# Refining a Three-Helix Minibinder Against H+-ATPase Subunit F

## The site

A phenylalanine stands out on this target. It sits on a surface helix among small and aliphatic residues, close to the edge of a buried-looking set of strands rich in valine. The target is H+-ATPase subunit F (Vma7) from Intrasporangiaceae, and the sequence shown may be only one domain of it. The binder is a 63-residue minibinder made of three helices.

Target sequence: MAVAASHQVVAIGSEAEVAGFVLAGVRVVSAATASGTRQTWDELPAEVAVVVLTPQAAADLGDARWSPRAPLSVVLPTSGPPDPLPGPGEEGAGG

Starting binder sequence: SRARLRAEYMEMANSLERQAVEQGVSESDRRLVRRIARQLRKSIREGRYGPAANILIHAEALA

That phenylalanine is Phe21 of the target. In the starting design, binder helix 3 leaned on it through Ala52 and Leu56, while helix 1 ran along target Leu72 to Pro77 and helix 2 covered Val9 and Val50. Everything below, structures and outcomes alike, was computed by a structure prediction model rather than measured, and real binding may differ.

## The Ser67–Ala70 loop and the Phe21 helix

The first mutant combined Glu8 to Gln, Gln23 to Lys and Asn54 to Trp. Glu8 touched target Pro77 and hydrogen-bonded to Thr78, Gln23 only grazed Leu72 and Ala70, and Asn54 had no steady contact. Logged as a trio, predicted affinity for the target: improved. All three mutations were carried forward. Lys23 now hydrogen-bonded to the backbone of target Ser67 and Ala70, and Trp54 covered Phe21, Leu76 and Pro77, while Gln8 kept only Pro77. The added contacts may explain the gain, but the mutations were not separated.

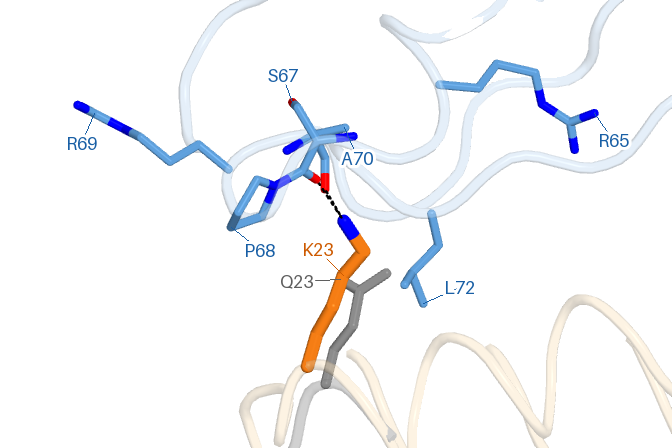
Gln23 to Lys on the binder, with the old side chain in gray, the new one in orange and target residues including Ser67, Ala70 and Leu72 in blue. The close-ups each come from a single predicted structure, whose polar contacts are dashed; the description keeps to bonds found in a majority of the models.

Next came Leu62 to Glu, near the end of helix 3, where leucine rested on target Val9. If tested, this mutant was expected to come out behind the running best, which stayed in place. Glu62 made no steady contact, and the pose shifted, costing His58 its contact with Phe21. A charged side chain is probably a poor match for valine.

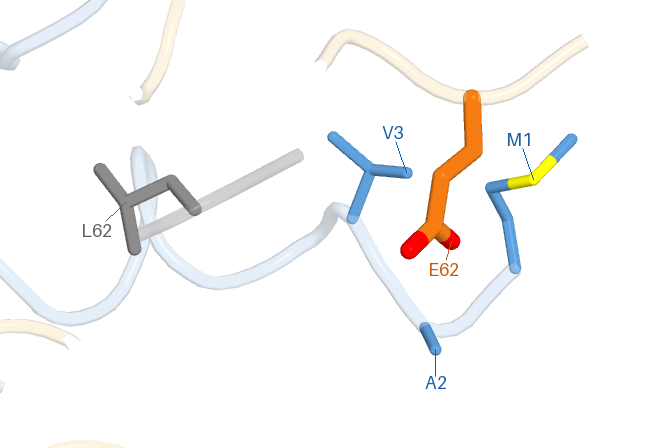
Leu62 to Glu, with the old binder laid onto the new pose and target residues Met1, Ala2 and Val3 drawn.

Let's talk about Lys23 to Val paired with Ile55 to Thr. Lys23 held the loop backbone and touched Leu72; Ile55, on helix 3, sat against target Gly20 and Ala24. Together the mutations were predicted to hurt binding badly, and neither was kept. Val23 lost every steady contact and Thr55 only brushed Ala24. Valine cannot replace lysine's side-chain hydrogen bonds, a likely part of the loss, though the pair leaves the shares unknown.

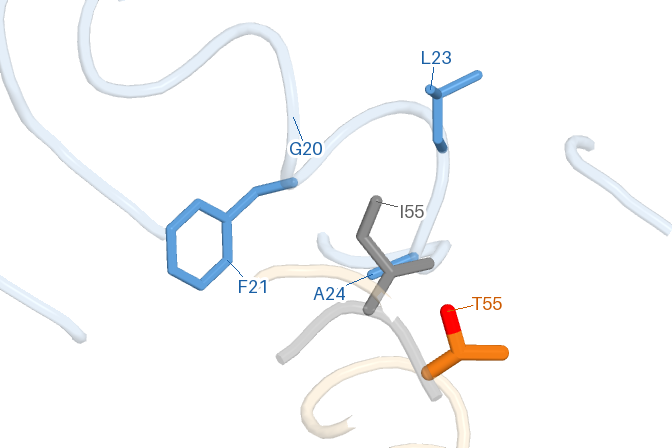
Ile55 to Thr on binder helix 3, beside target Gly20, Phe21, Leu23 and Ala24.

## The strand edge and its aromatic neighbors

The following mutant carried Gln19 to Pro, Val25 to Ile and Val33 to Arg. Gln19 touched target Trp66 and Leu72 and hydrogen-bonded to the backbone of Ser73; Val25 touched Leu72, and Val33 barely reached Val50 and Leu72. For this variant, predicted affinity relative to the running best fell a long way, so the design was left as it was. The model could not place the mutant reliably, so its new contacts cannot be read. Proline's tendency to disrupt helices is one plausible cause among the three changes.

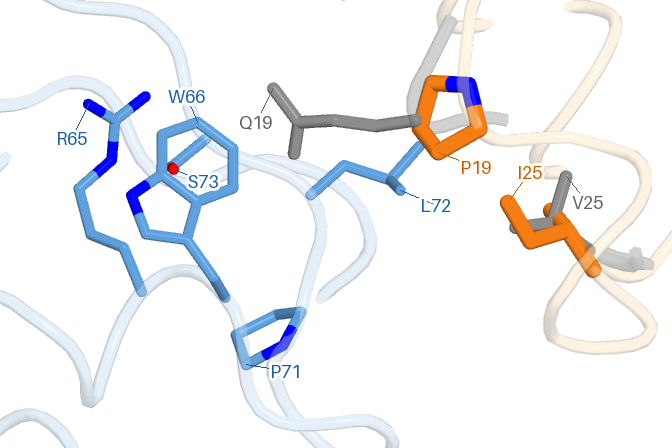
Gln19 to Pro and Val25 to Ile, laid onto the earlier design's pose near target Trp66, Leu72 and Ser73.

Trp54 to Phe was then tried alone, at the helix 3 position that covered target Phe21, Leu76 and Pro77. Given this mutation, the model expected diminished binding, and Trp54 stayed. Phe54 kept Phe21 and gained Val52 but gave up Leu76 and Pro77, and His58 lost its contacts with Phe21 and Val52. The smaller ring may simply have covered less in this version of the binder.

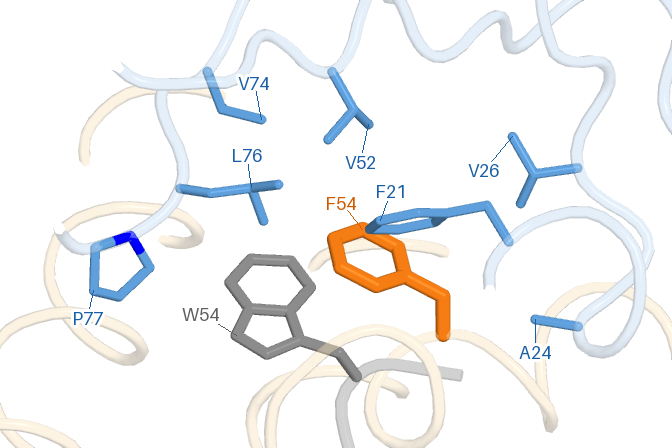
Trp54 to Phe, with target Phe21, Val52, Leu76 and Pro77 among the residues drawn.

Another double mutant joined Leu16 to Phe with Ile55 to Ala. Leu16, on helix 1, touched target Val50, Leu72 and Val74; Ile55 touched Gly20 and Ala24. Logged, with predicted affinity for the target: worsened. The running best held. Phe16 kept all three of its contacts, whereas Ala55 lost Gly20, and Lys23 and Asp29 lost contacts elsewhere. Alanine's smaller size may have contributed, but Phe16 was not tested apart from it.

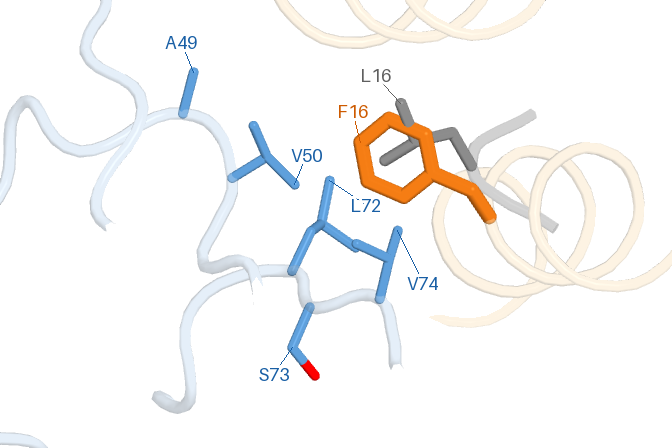
Leu16 to Phe on binder helix 1, facing target Val50, Leu72 and Val74.

Lys23 to Ile came together with Val33 to Ile. Lys23 again supplied hydrogen bonds to the backbone of Ser67 and Ala70, and Val33 just grazed Val50 and Leu72. If tested, this mutant should have landed far behind the running best, by the model's estimate, and it was set aside. Ile23 still touched Leu72 but had lost the hydrogen bonds, while Ile33 made firmer contact with both its neighbors. An aliphatic side chain cannot make lysine's polar contacts, which probably mattered here.

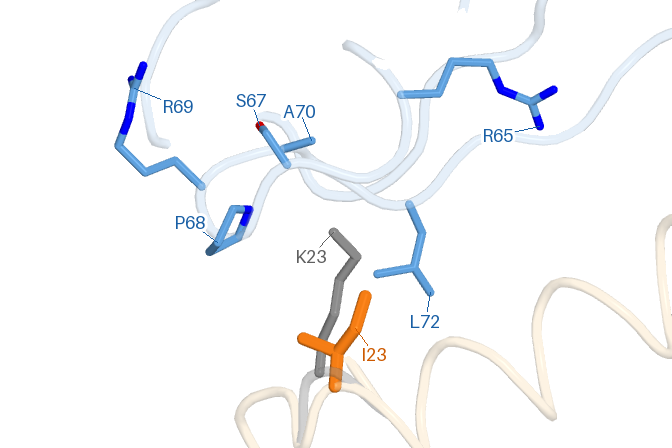
Lys23 to Ile on binder helix 1, beside target Ser67, Ala70 and Leu72.

## The valine strands and Leu72

Let's talk about Ala20 to Ser with Ile36 to Trp. Ala20 barely met target Leu72, while Ile36, on helix 2, rested on Val50. The pair was predicted to hurt binding badly and was dropped. Ser20 behaved like alanine, but Trp36 reached Val9 and Val52 instead of Val50, and His58 lost Phe21. Tryptophan's bulk may have been too much for this spot.

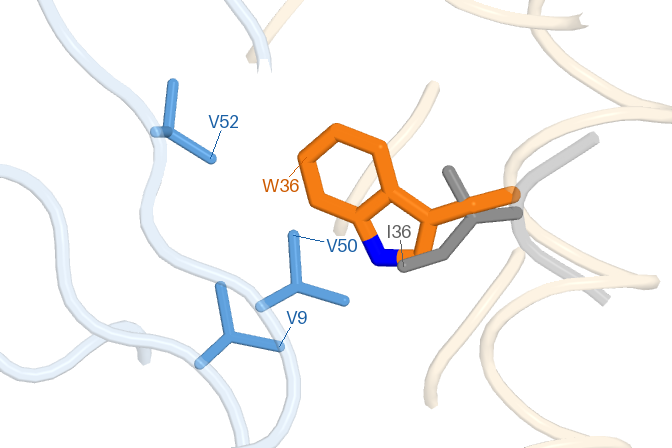
Ile36 to Trp on binder helix 2, against target Val9, Val50 and Val52.

Gln19 to His and Leu62 to Gln followed. Gln19 touched Trp66 and Leu72 and hydrogen-bonded to the Ser73 backbone; Leu62 rested on Val9. For this variant, predicted affinity relative to the running best fell sharply, and both original residues remained. His19 kept only Trp66, and Gln62 merely brushed Val3 and Ser6. Losing the hydrogen bond at 19 and the nonpolar contact at 62 could each have contributed.

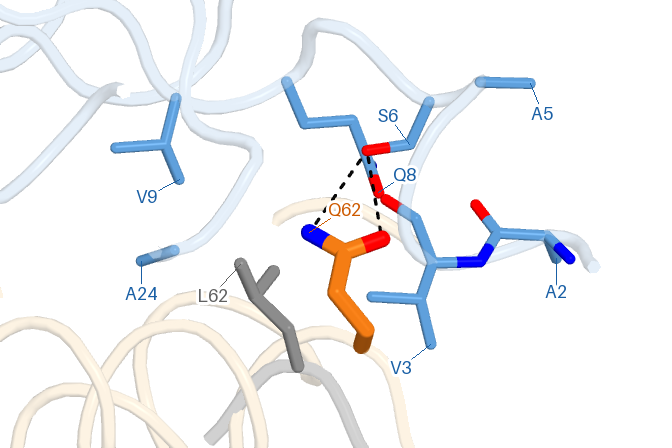
Leu62 to Gln near the end of binder helix 3, with target Val3, Ser6 and Val9 among the residues drawn.

Val25 to Lys was a single change in the loop after helix 1, where valine touched target Leu72. Given this mutation, the model expected binding to be much diminished, and Val25 was retained. Lys25 kept Leu72 and even gained a hydrogen bond to the Ala70 backbone, but Lys23 lost its contacts with Ser67 and Leu72. Two positive charges so close together may have interfered with each other.

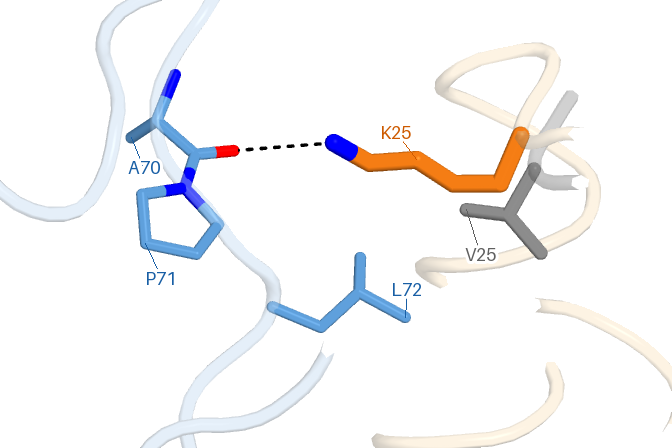
Val25 to Lys in the binder loop, beside target Ala70, Pro71 and Leu72.

## Pro77 and the Phe21 pocket

Tyr9 to Phe removed a single hydroxyl from helix 1, at a residue resting on target Pro77. Logged, with predicted affinity for the target: worsened. Tyr9 stayed. Phe9 still touched Pro77, and no other contact changed, so the contacts do not explain the drop.

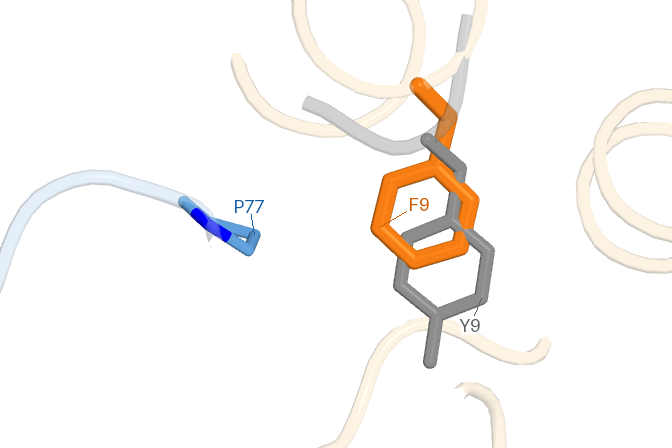
Tyr9 to Phe on binder helix 1, against target Pro77.

His58 to Phe changed a helix 3 residue that touched target Phe21 and Val52. If tested, this mutant was expected to come out ahead of the running best, and it became the new one. Phe58 kept both contacts and added Val9 and Val26. A larger, nonpolar ring likely suits this greasy pocket better than histidine.

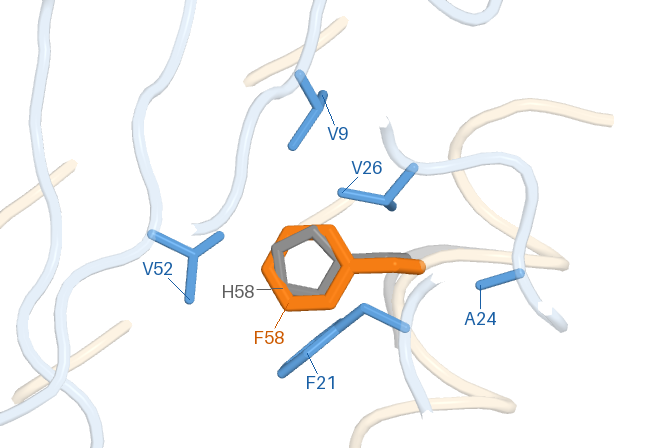
His58 to Phe on binder helix 3, surrounded by target Val9, Phe21, Val26 and Val52.

Let's talk about Met12 to Phe, on helix 1, where methionine touched target Val74 and Pro77. The model predicted about the same binding, so the running best was unchanged. Phe12 kept Val74 and exchanged Pro77 for Val75, while Ile36 lost Val50. One nonpolar side chain seems to have done roughly the work of another.

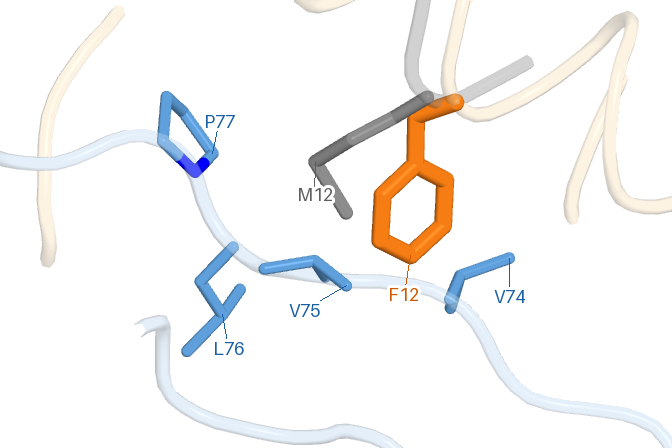
Met12 to Phe on binder helix 1, near target Val74, Val75, Leu76 and Pro77.

Phe58 to Asp returned to the pocket, where Phe58 touched Val9, Phe21, Val26 and Val52. For this variant, predicted affinity relative to the running best fell steeply, and Phe58 was kept. Asp58 only brushed Ala5, Ala24 and Gly25, and the pose shifted. A negative charge is probably ill suited to such nonpolar surroundings.

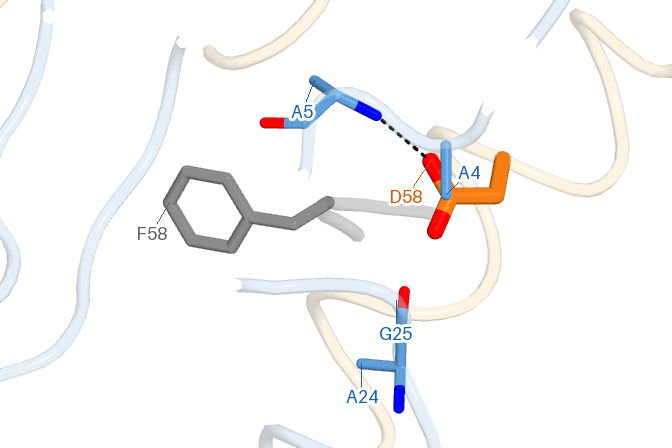
Phe58 to Asp, with the old binder laid onto the new pose and target Ala4, Ala5, Ala24 and Gly25 drawn.

## The Leu76–Pro77 edge

The next mutant paired Met10 to Arg with Trp54 to Asn. Met10 made no steady contact with the target, while Trp54 covered Phe21, Leu76 and Pro77. Given these mutations, the model expected improved binding, and both were carried forward. Arg10 also made no steady contact; Asn54 kept Phe21 and Leu76 but lost Pro77, and Phe58 lost Val26. The contacts do not account for the gain, nor show which mutation brought it.

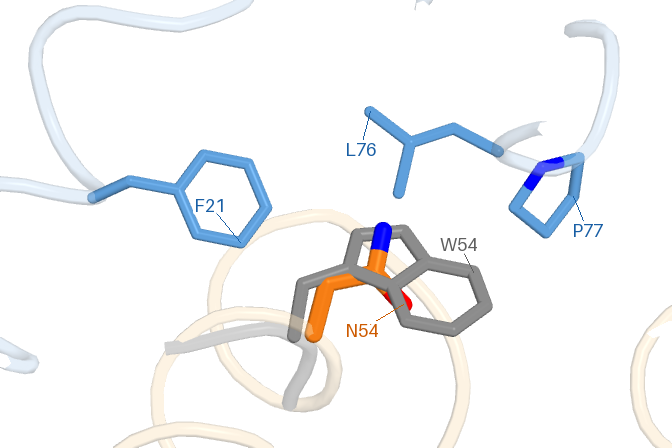
Trp54 to Asn on binder helix 3, beside target Phe21, Leu76 and Pro77.

Met12 to Phe reappeared, now with Arg2 to Thr. Met12 touched Val74, Leu76 and Pro77; Arg2 had no steady contact. Logged, with predicted affinity for the target: worsened. Neither was adopted. Phe12 held the same three residues, Thr2 touched nothing steadily, and Phe58 regained Val26, so the contacts leave the result unexplained.

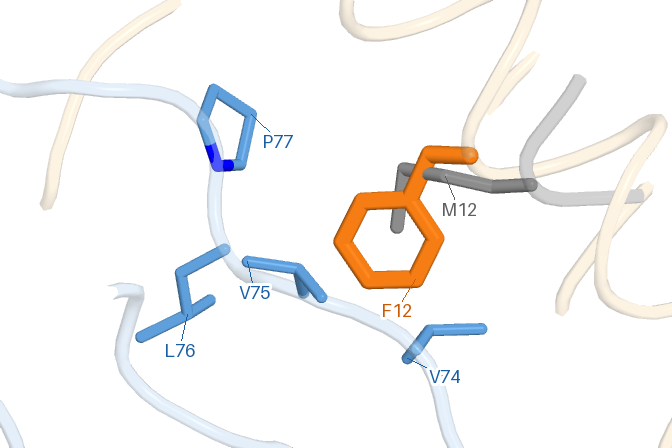
Met12 to Phe in the later binder, with target Val74, Val75, Leu76 and Pro77 drawn.

Ala20 to Ser was then tried alone, at a helix 1 position that barely met target Leu72. If tested, it was expected to come out about level with the running best, which was kept. Ser20 made the same faint contact. So small a change at the margin probably had little to act on.

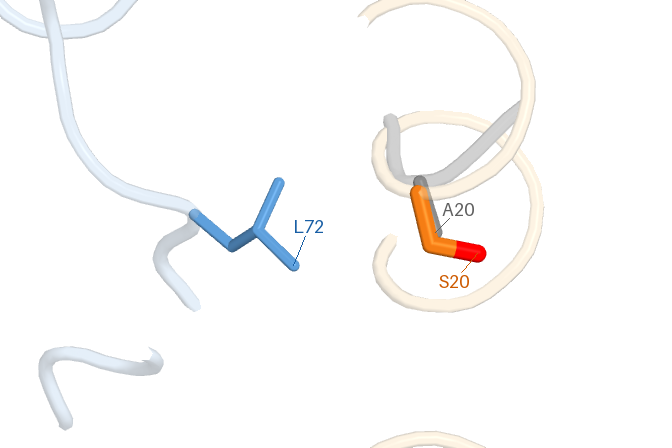
Ala20 to Ser on binder helix 1, near target Leu72.

The best design overall was therefore the one that gained Arg10 and Asn54. Compared with the start, it carried Gln8, Arg10, Lys23 and Phe58, with position 54 back to its original asparagine. Its predicted affinity was far better than the starting design's, and its interface was modelled with confidence.

Final binder sequence: SRARLRAQYREMANSLERQAVEKGVSESDRRLVRRIARQLRKSIREGRYGPAANILIFAEALA

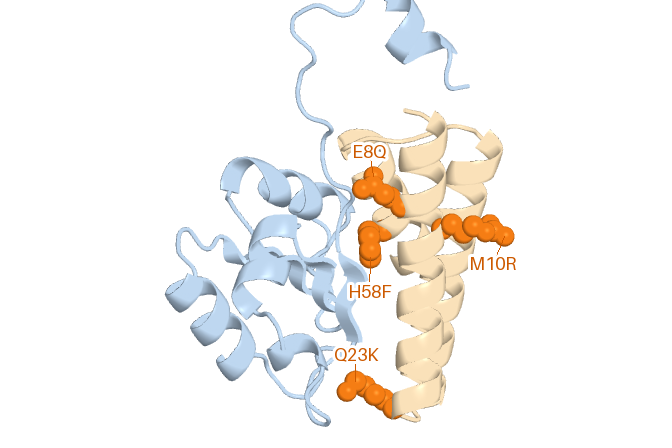
The whole final complex, with the target in pale blue, the binder in pale orange and the side chains that differ from the start as orange spheres.

## What this target wants from a binder

The predictions favored a large nonpolar ring at binder position 58, set among target Val9, Phe21 and Val52. This was the clearest lesson, since phenylalanine beat histidine and aspartate did badly, each as a single change. Nearby, they favored leucine at 62: glutamate alone was worse, and glutamine was worse alongside another mutation. Isoleucine at 55 looked useful against Gly20 and Ala24, though its smaller or more polar replacements were never tested alone.

Along the other edge, the predictions favored side chains that hydrogen-bond to the target's backbone: Lys23 at the Ser67–Ala70 loop and Gln19 at Ser73. Both lessons rest on combined mutations. Val25 was best left uncharged, and Tyr9 was best kept, for reasons the contacts do not show.

Some positions deserve a lighter hand. Ile36 probably should not become tryptophan, since its partner mutation, Ala20 to Ser, was neutral when later tried alone. Position 12 accepted methionine or phenylalanine about equally in the one isolated test. Position 54 depended on its surroundings: tryptophan beat phenylalanine before Phe58 arrived, yet asparagine served in the final design, with Arg10 changed at the same time. Above all, the predictions advised against putting charge into the valine-lined pocket or giving up lysine's reach to the loop.